# Nanobody recognition of a DUF5655 domain

The target is a DUF5655 domain-containing protein from Eubacteriales. The site is a helical face and the adjacent strand, offering both nonpolar surface and backbone hydrogen-bonding groups.

Target sequence: MDVLRFFDRRPRELELYQAFAAKVLAARPDTHIRVLKSQITLENRHGFAFVSLPRRKVGEPSVVVSIGLPYRISSPRIWMAVEPYPNRWTHHLLLSDETQLDAELMGWITEAAAFAAAK

Starting nanobody: EVQLQASGGGLVQAGGSLRLSCAASGSVEFIFIGAWYRQSPGKERELVAKSEPLSTDYADSVKGRFTISNDAAKNTVDLQMNSLKPEDTAVYYCNAKAAVYRRRYYGAQDVWGQGTQVTVSS

Residues are numbered sequentially along each chain, not by an antibody scheme. All structures and effects on binding described here are computed, and none has been tested by experiment.

In the starting design, CDR1 sets E29 against target M1 and V3, while F30 and F32 cover the helix between Q18 and A26. In CDR2, P53 meets target A22 and K23, and L54 meets E98. CDR3 reaches the strand through Y105 and Y106, and its A108 rests on target P29.

## 1. F30S+F32K+A108L

The first variant modeled is F30S+F32K+A108L, and it appears to impair binding severely. In the starting design, F30 lies on target Q18, A21 and A22, F32 on A22, L25 and A26, and A108 on P29. The variant has no reliable pose, so its contacts are unknown. A small polar serine and a charged lysine are probably poor covers for this largely nonpolar helix, though the bulkier leucine may also contribute. The starting design is kept.

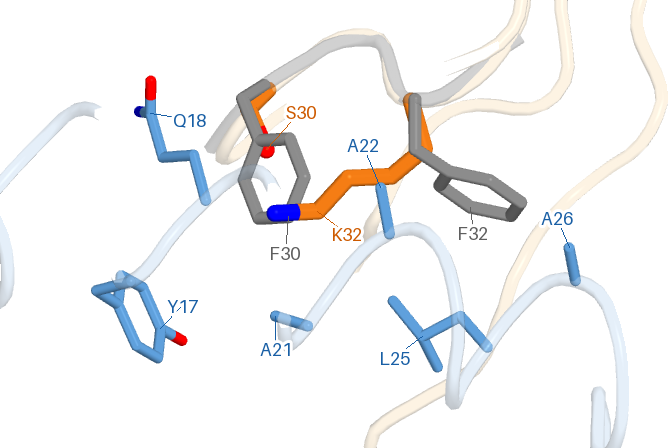
F32K and F30S are laid onto the earlier pose near target Q18, A22 and L25, with old side chains gray, new ones orange and target residues blue. In every panel, a dashed line is a polar contact in that particular model; only those that persist from model to model count as bonds in the text.

## 2. F32R+R104G+Y106R

Built from the starting design, F32R+R104G+Y106R is predicted to be much the weaker binder. Y106 normally lies against target I33 and V35 and forms a backbone hydrogen bond with I33, whereas R104 only grazes target R34. No convincing complex emerges. Both new arginines bring charge to nonpolar contacts, and glycine may loosen CDR3, so there are several possible reasons to drop the variant.

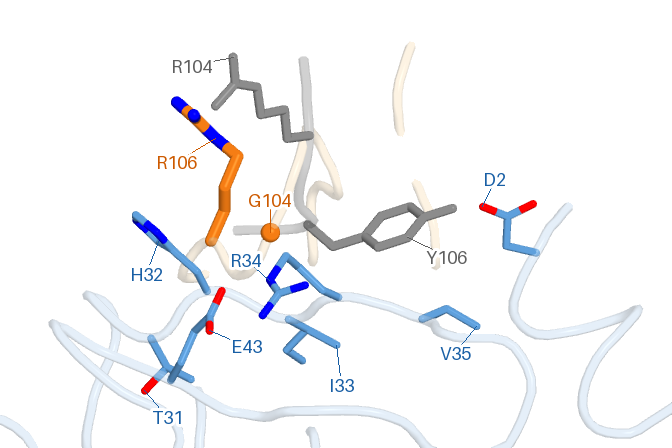
Y106R and R104G are overlaid on the earlier pose beside target I33, R34 and V35.

## 3. F32W+I33G+A108G

If the binder undergoes F32W+I33G+A108G, its complex is expected to form far less readily. The model cannot place it with confidence. Tryptophan may be too large for the space F32 fills beside target A22, L25 and A26. The glycines remove the side chains of binder I33, which brushes A26, and A108, which meets P29, and may make both loops more flexible. None is retained.

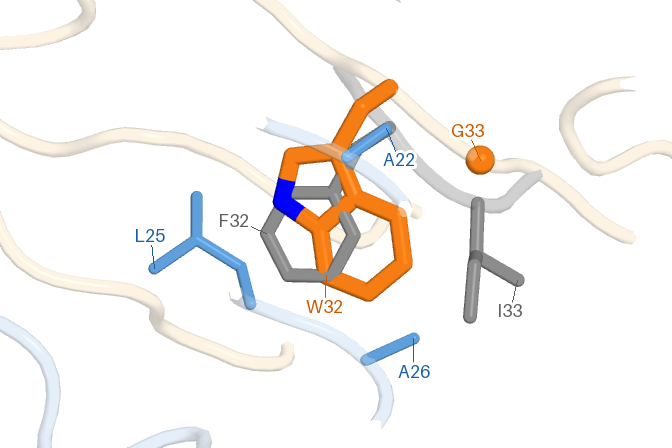
F32W and I33G are shown beside target A22, L25 and A26.

## 4. F32Y+P53V

Should F32Y+P53V be adopted, the target is predicted to be held far more weakly. F32 and P53 share target A22, with the ring extending to L25 and A26 and the proline to K23. Adding a hydroxyl and freeing the proline backbone are modest changes, yet the pose becomes uncertain. The contacts do not explain so large a loss, and the starting design stands.

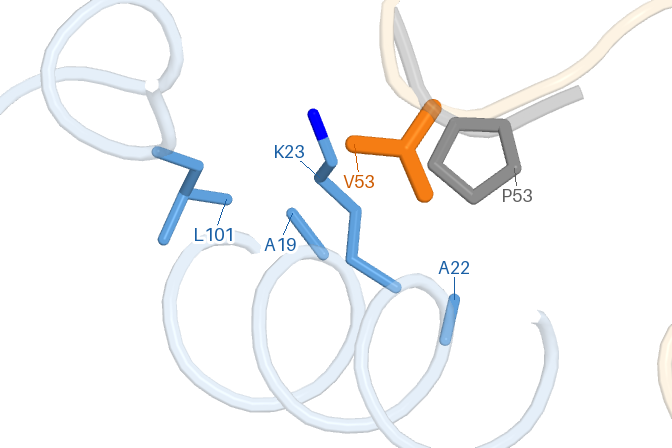
P53V is superimposed on the earlier pose near target A19, A22 and K23.

## 5. F32I+P53L+L54F

Here the model carries F32I+P53L+L54F, which appears to weaken binding greatly. The original residues span the target helix from A22 to A26 and reach E98. Their replacements are all nonpolar, but give no dependable pose. Exchanging a flat ring for a branched chain while enlarging two CDR2 residues may spoil the fit, suggesting that hydrophobicity alone is insufficient. The variant is set aside.

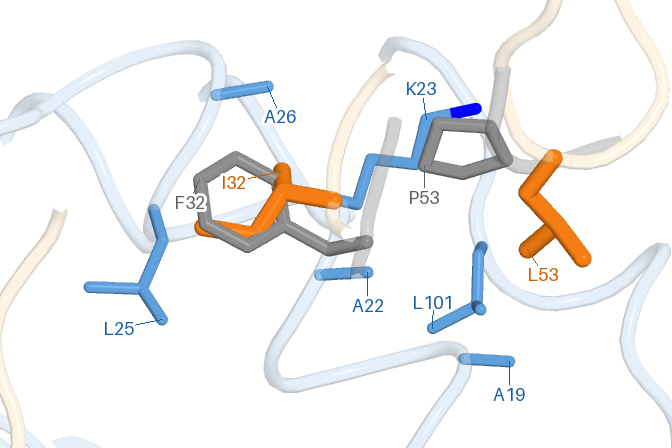
F32I and P53L are drawn with target A19, A22, K23, L25 and A26.

## 6. F32S+P53D+Y106I

The F32S+P53D+Y106I variant, also made from the starting design, is by prediction a far weaker binder. Its placement is unresolved. Serine gives up the ring over target L25, and aspartate puts a charge by A22, which nearby K23 may not offset. Isoleucine could still make the backbone bond to target I33, but would present a different shape to V35. Nothing is carried forward.

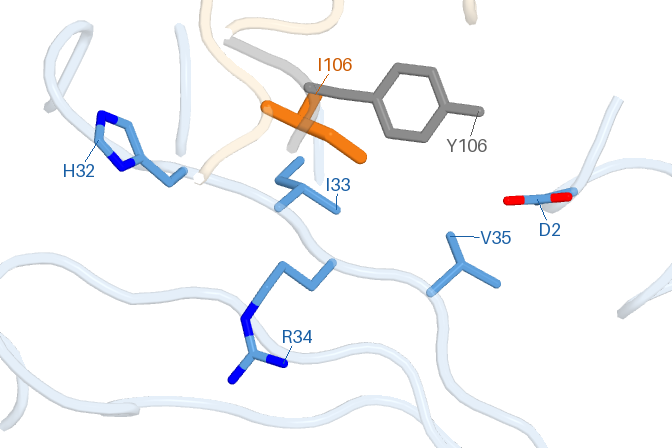
Y106I is placed on the earlier pose alongside target I33, R34 and V35.

## 7. F30V+F32Y+Y106F

With F30V+F32Y+Y106F, the complex is expected to form much less readily. Valine probably cannot span target Q18, A21 and A22 as F30 does. The other mutations add a hydroxyl near L25 and remove one near V35. Without a trustworthy pose their effects cannot be separated, and the starting design remains the best so far.

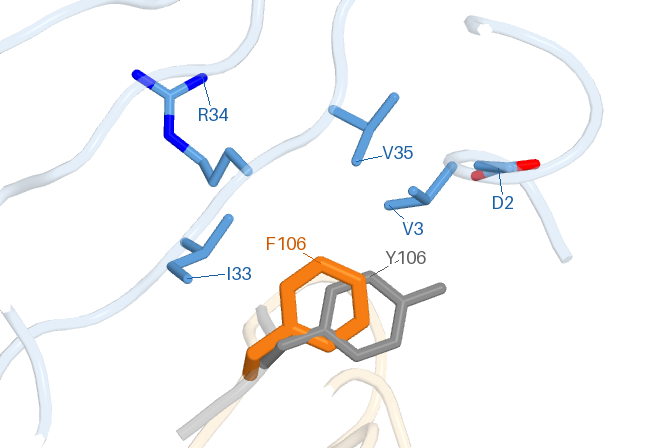
Y106F appears with target D2, V3, I33 and V35.

## 8. P53V+A99L

Should the binder take on P53V+A99L, the target is predicted to be held more tightly. Binder A99 hardly reaches target L25, whereas L99 packs against both L25 and I33, linking helix and strand. V53 keeps the K23 contact and trades A22 for A19. Elsewhere, F32 loses target A26 and Y106 stops packing on I33.

Since P53V is also part of the weaker variant 4, leucine filling a nonpolar gap is a plausible source of the gain, although it is never tested alone. Both mutations enter the best design so far.

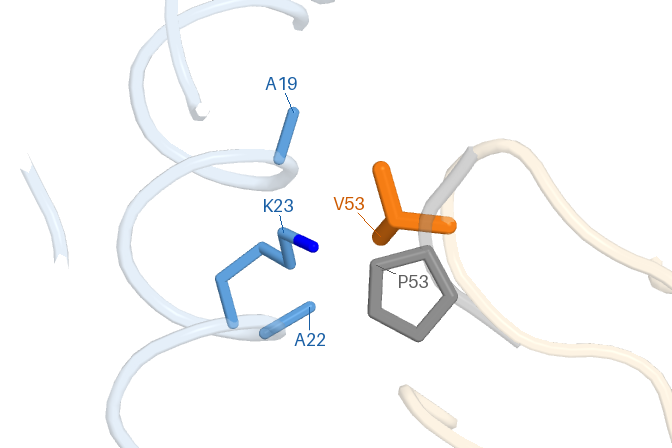
P53V is shown against target A19, A22 and K23.

## 9. F30R+Y105F+A108G

F30R+Y105F+A108G is modeled on this new background and appears to impair binding severely. Beforehand, F30 covers target Q18 and A22, Y105 lies on H32 and R34, and A108 lightly touches L25 and P29. Afterward no pose is secure. Replacing the helix-facing ring with charged arginine seems a likelier cause than losing a hydroxyl, though glycine may matter too. The variant is discarded.

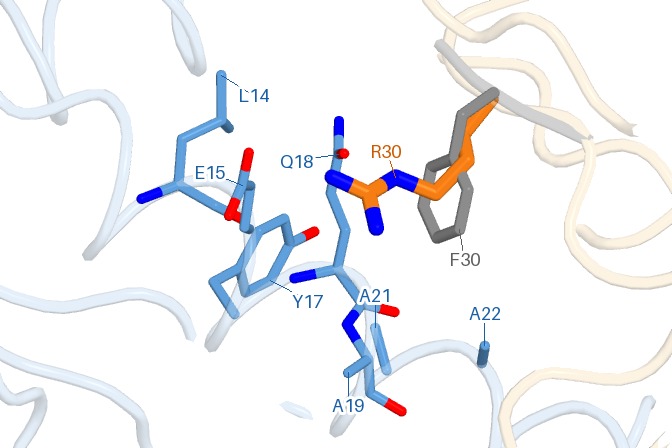
F30R is laid onto the earlier pose near target Y17, Q18, A21 and A22.

## 10. F32Y+Y101L+Y105F

Built from variant 8, F32Y+Y101L+Y105F is predicted to be the stronger binder. Y32 meets target A22 and L25 just as phenylalanine does, and F105 preserves the packing on H32 and R34. Position 101 has no persistent target contact either way, so the contacts leave the gain unexplained.

F32Y and Y105F both occur in weaker variants above, which shows that a poor combination need not condemn each member. All three mutations are carried forward.

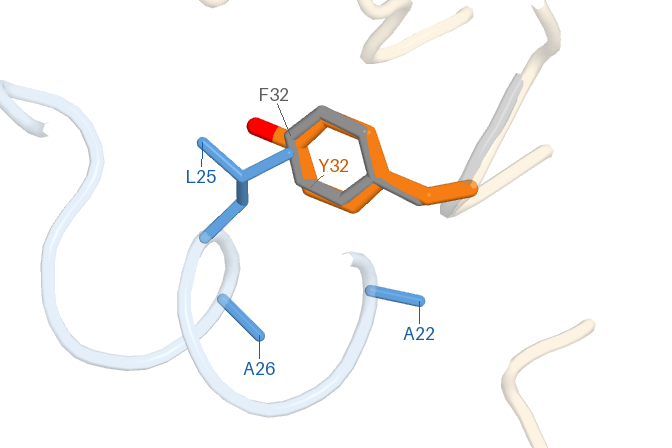
F32Y is drawn beside target A22, L25 and A26.

## 11. E29Y+Y32A

If the binder undergoes E29Y+Y32A, the complex is expected to form far less readily. In the best design so far, E29 packs on target V3 and Y17 and hydrogen-bonds to Y17. Tyrosine probably cannot reproduce that carboxylate geometry, while alanine removes the ring covering A22 and L25. The model finds no settled pose, and variant 10 is kept.

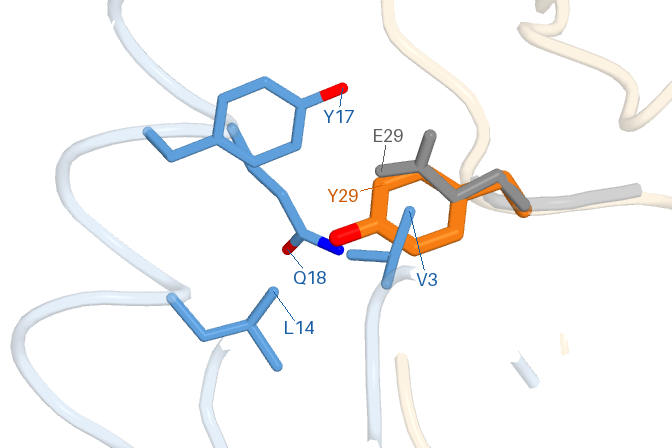
E29Y is overlaid on the earlier pose near target V3, Y17 and Q18.

## 12. E29N+F30V+Y106K

Should E29N+F30V+Y106K be adopted, the predicted hold on the target is far weaker. By now Y106 packs on target D2, V3 and V35 and hydrogen-bonds to D2, in addition to its backbone bond with I33. Lysine could pair with D2 but lacks the broad ring. Asparagine may fall short of Y17, and valine offers less cover for Q18 and A22. No reliable pose tests these explanations, and the mutations are dropped.

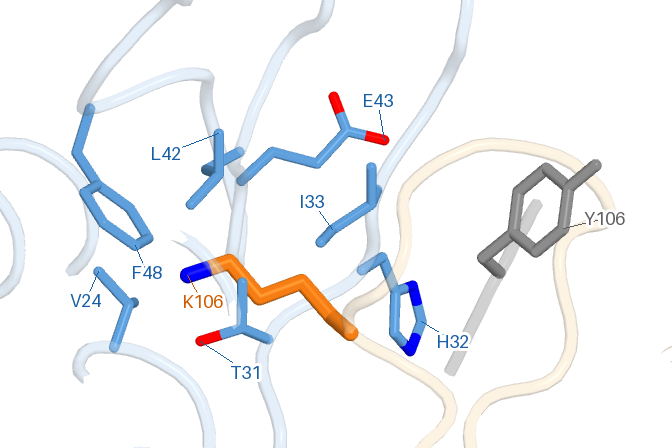
Y106K is superimposed on the earlier pose near target T31, H32, I33 and E43.

## 13. E29Y+Y32W+A108V

The modeled change is E29Y+Y32W+A108V, and it appears to reduce binding sharply. Each mutation enlarges a residue already in contact: E29 at target V3 and Y17, Y32 at A22 and L25, and A108 at P29. Crowding or loss of the Y17 hydrogen bond could explain why the binder is no longer confidently placed. Variant 10 stays.

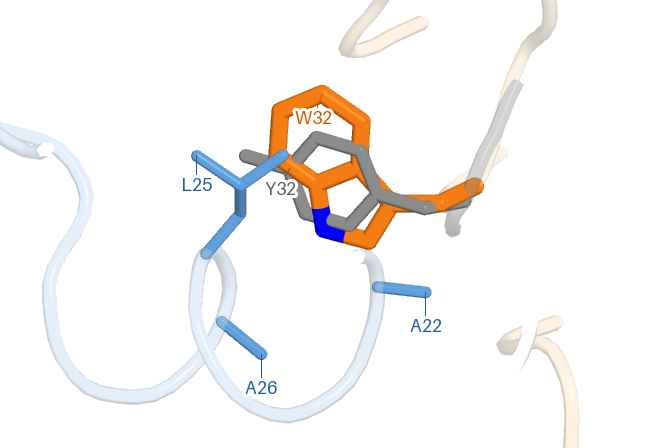
Y32W is shown with target A22, L25 and A26.

## 14. V28I+D57T+R104T

The V28I+D57T+R104T variant, derived from variant 10, is computed to be the stronger binder. T104 retains the backbone hydrogen bond that R104 makes to target R34 and adds a further hydrogen bond to it. Replacing arginine with a small hydroxyl-bearing residue may also relieve repulsion between like charges. Positions 28 and 57 make no lasting target contact before or after, but indirect effects cannot be excluded. All three mutations are retained.

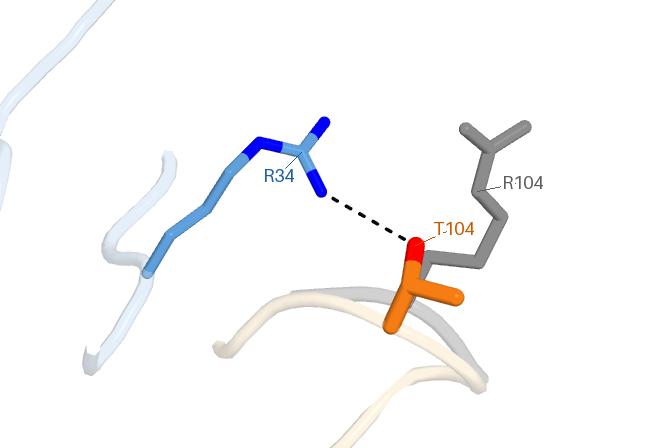
R104T is shown next to target R34.

## 15. F30Y+I33P+L99V

With F30Y+I33P+L99V, the complex is predicted to form much less readily, and no credible pose remains. Tyrosine adds a hydroxyl where F30 meets target Q18, A21 and A22. Proline at binder position 33, which only skims A26, may distort CDR1. Valine is probably too short to bridge target L25 and I33 as L99 does. The variant is not kept.

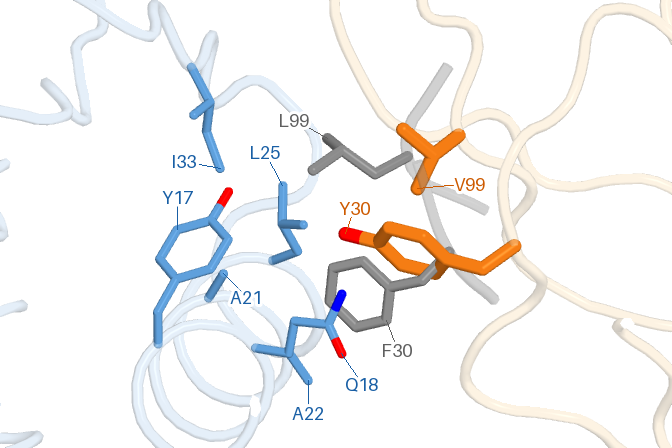
F30Y and L99V are laid onto the earlier pose near target Q18, A21, A22, L25 and I33.

## The resulting design

Variant 14 is the best overall, carrying V28I+F32Y+P53V+D57T+A99L+Y101L+R104T+Y105F. Its interface is modeled with confidence, and its predicted binding is far stronger than that of the starting design.

Final nanobody: EVQLQASGGGLVQAGGSLRLSCAASGSIEFIYIGAWYRQSPGKERELVAKSEVLSTTYADSVKGRFTISNDAAKNTVDLQMNSLKPEDTAVYYCNAKALVLRRTFYGAQDVWGQGTQVTVSS

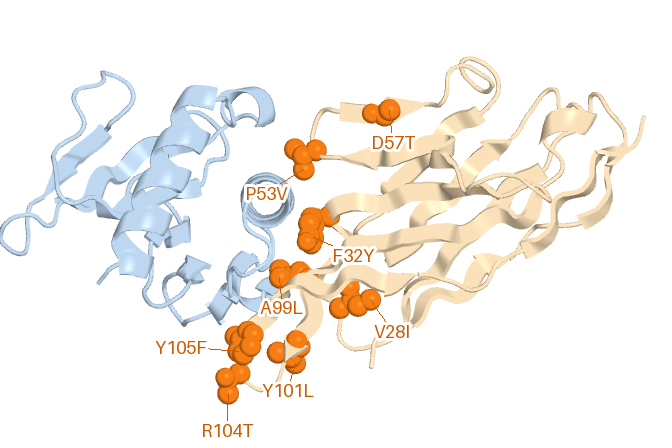
The final complex has the target in pale blue, the binder in pale orange and the side chains that differ from the start as orange spheres.

## What this target wants

Along the target helix, the predictions favor close nonpolar packing: phenylalanine at binder position 30, tyrosine or phenylalanine at 32, and valine at 53 together with leucine at 99, which bridges target L25 and I33. At the margins, the favored design keeps E29 bonded to target Y17, L54 against E98 and a small alanine at 108 against P29.

Along the strand, the predictions favor threonine at 104 to hydrogen-bond with target R34 and an aromatic ring at 105 over H32 and R34. Y106 covers target V35 and pairs its backbone with I33.

They disfavor combinations that remove the rings at 30, 32 or 106, put charge at those positions, enlarge 32 to tryptophan, or introduce glycine or proline beside the contacts. Every variant changes several residues, so these preferences apply most securely to the combinations modeled.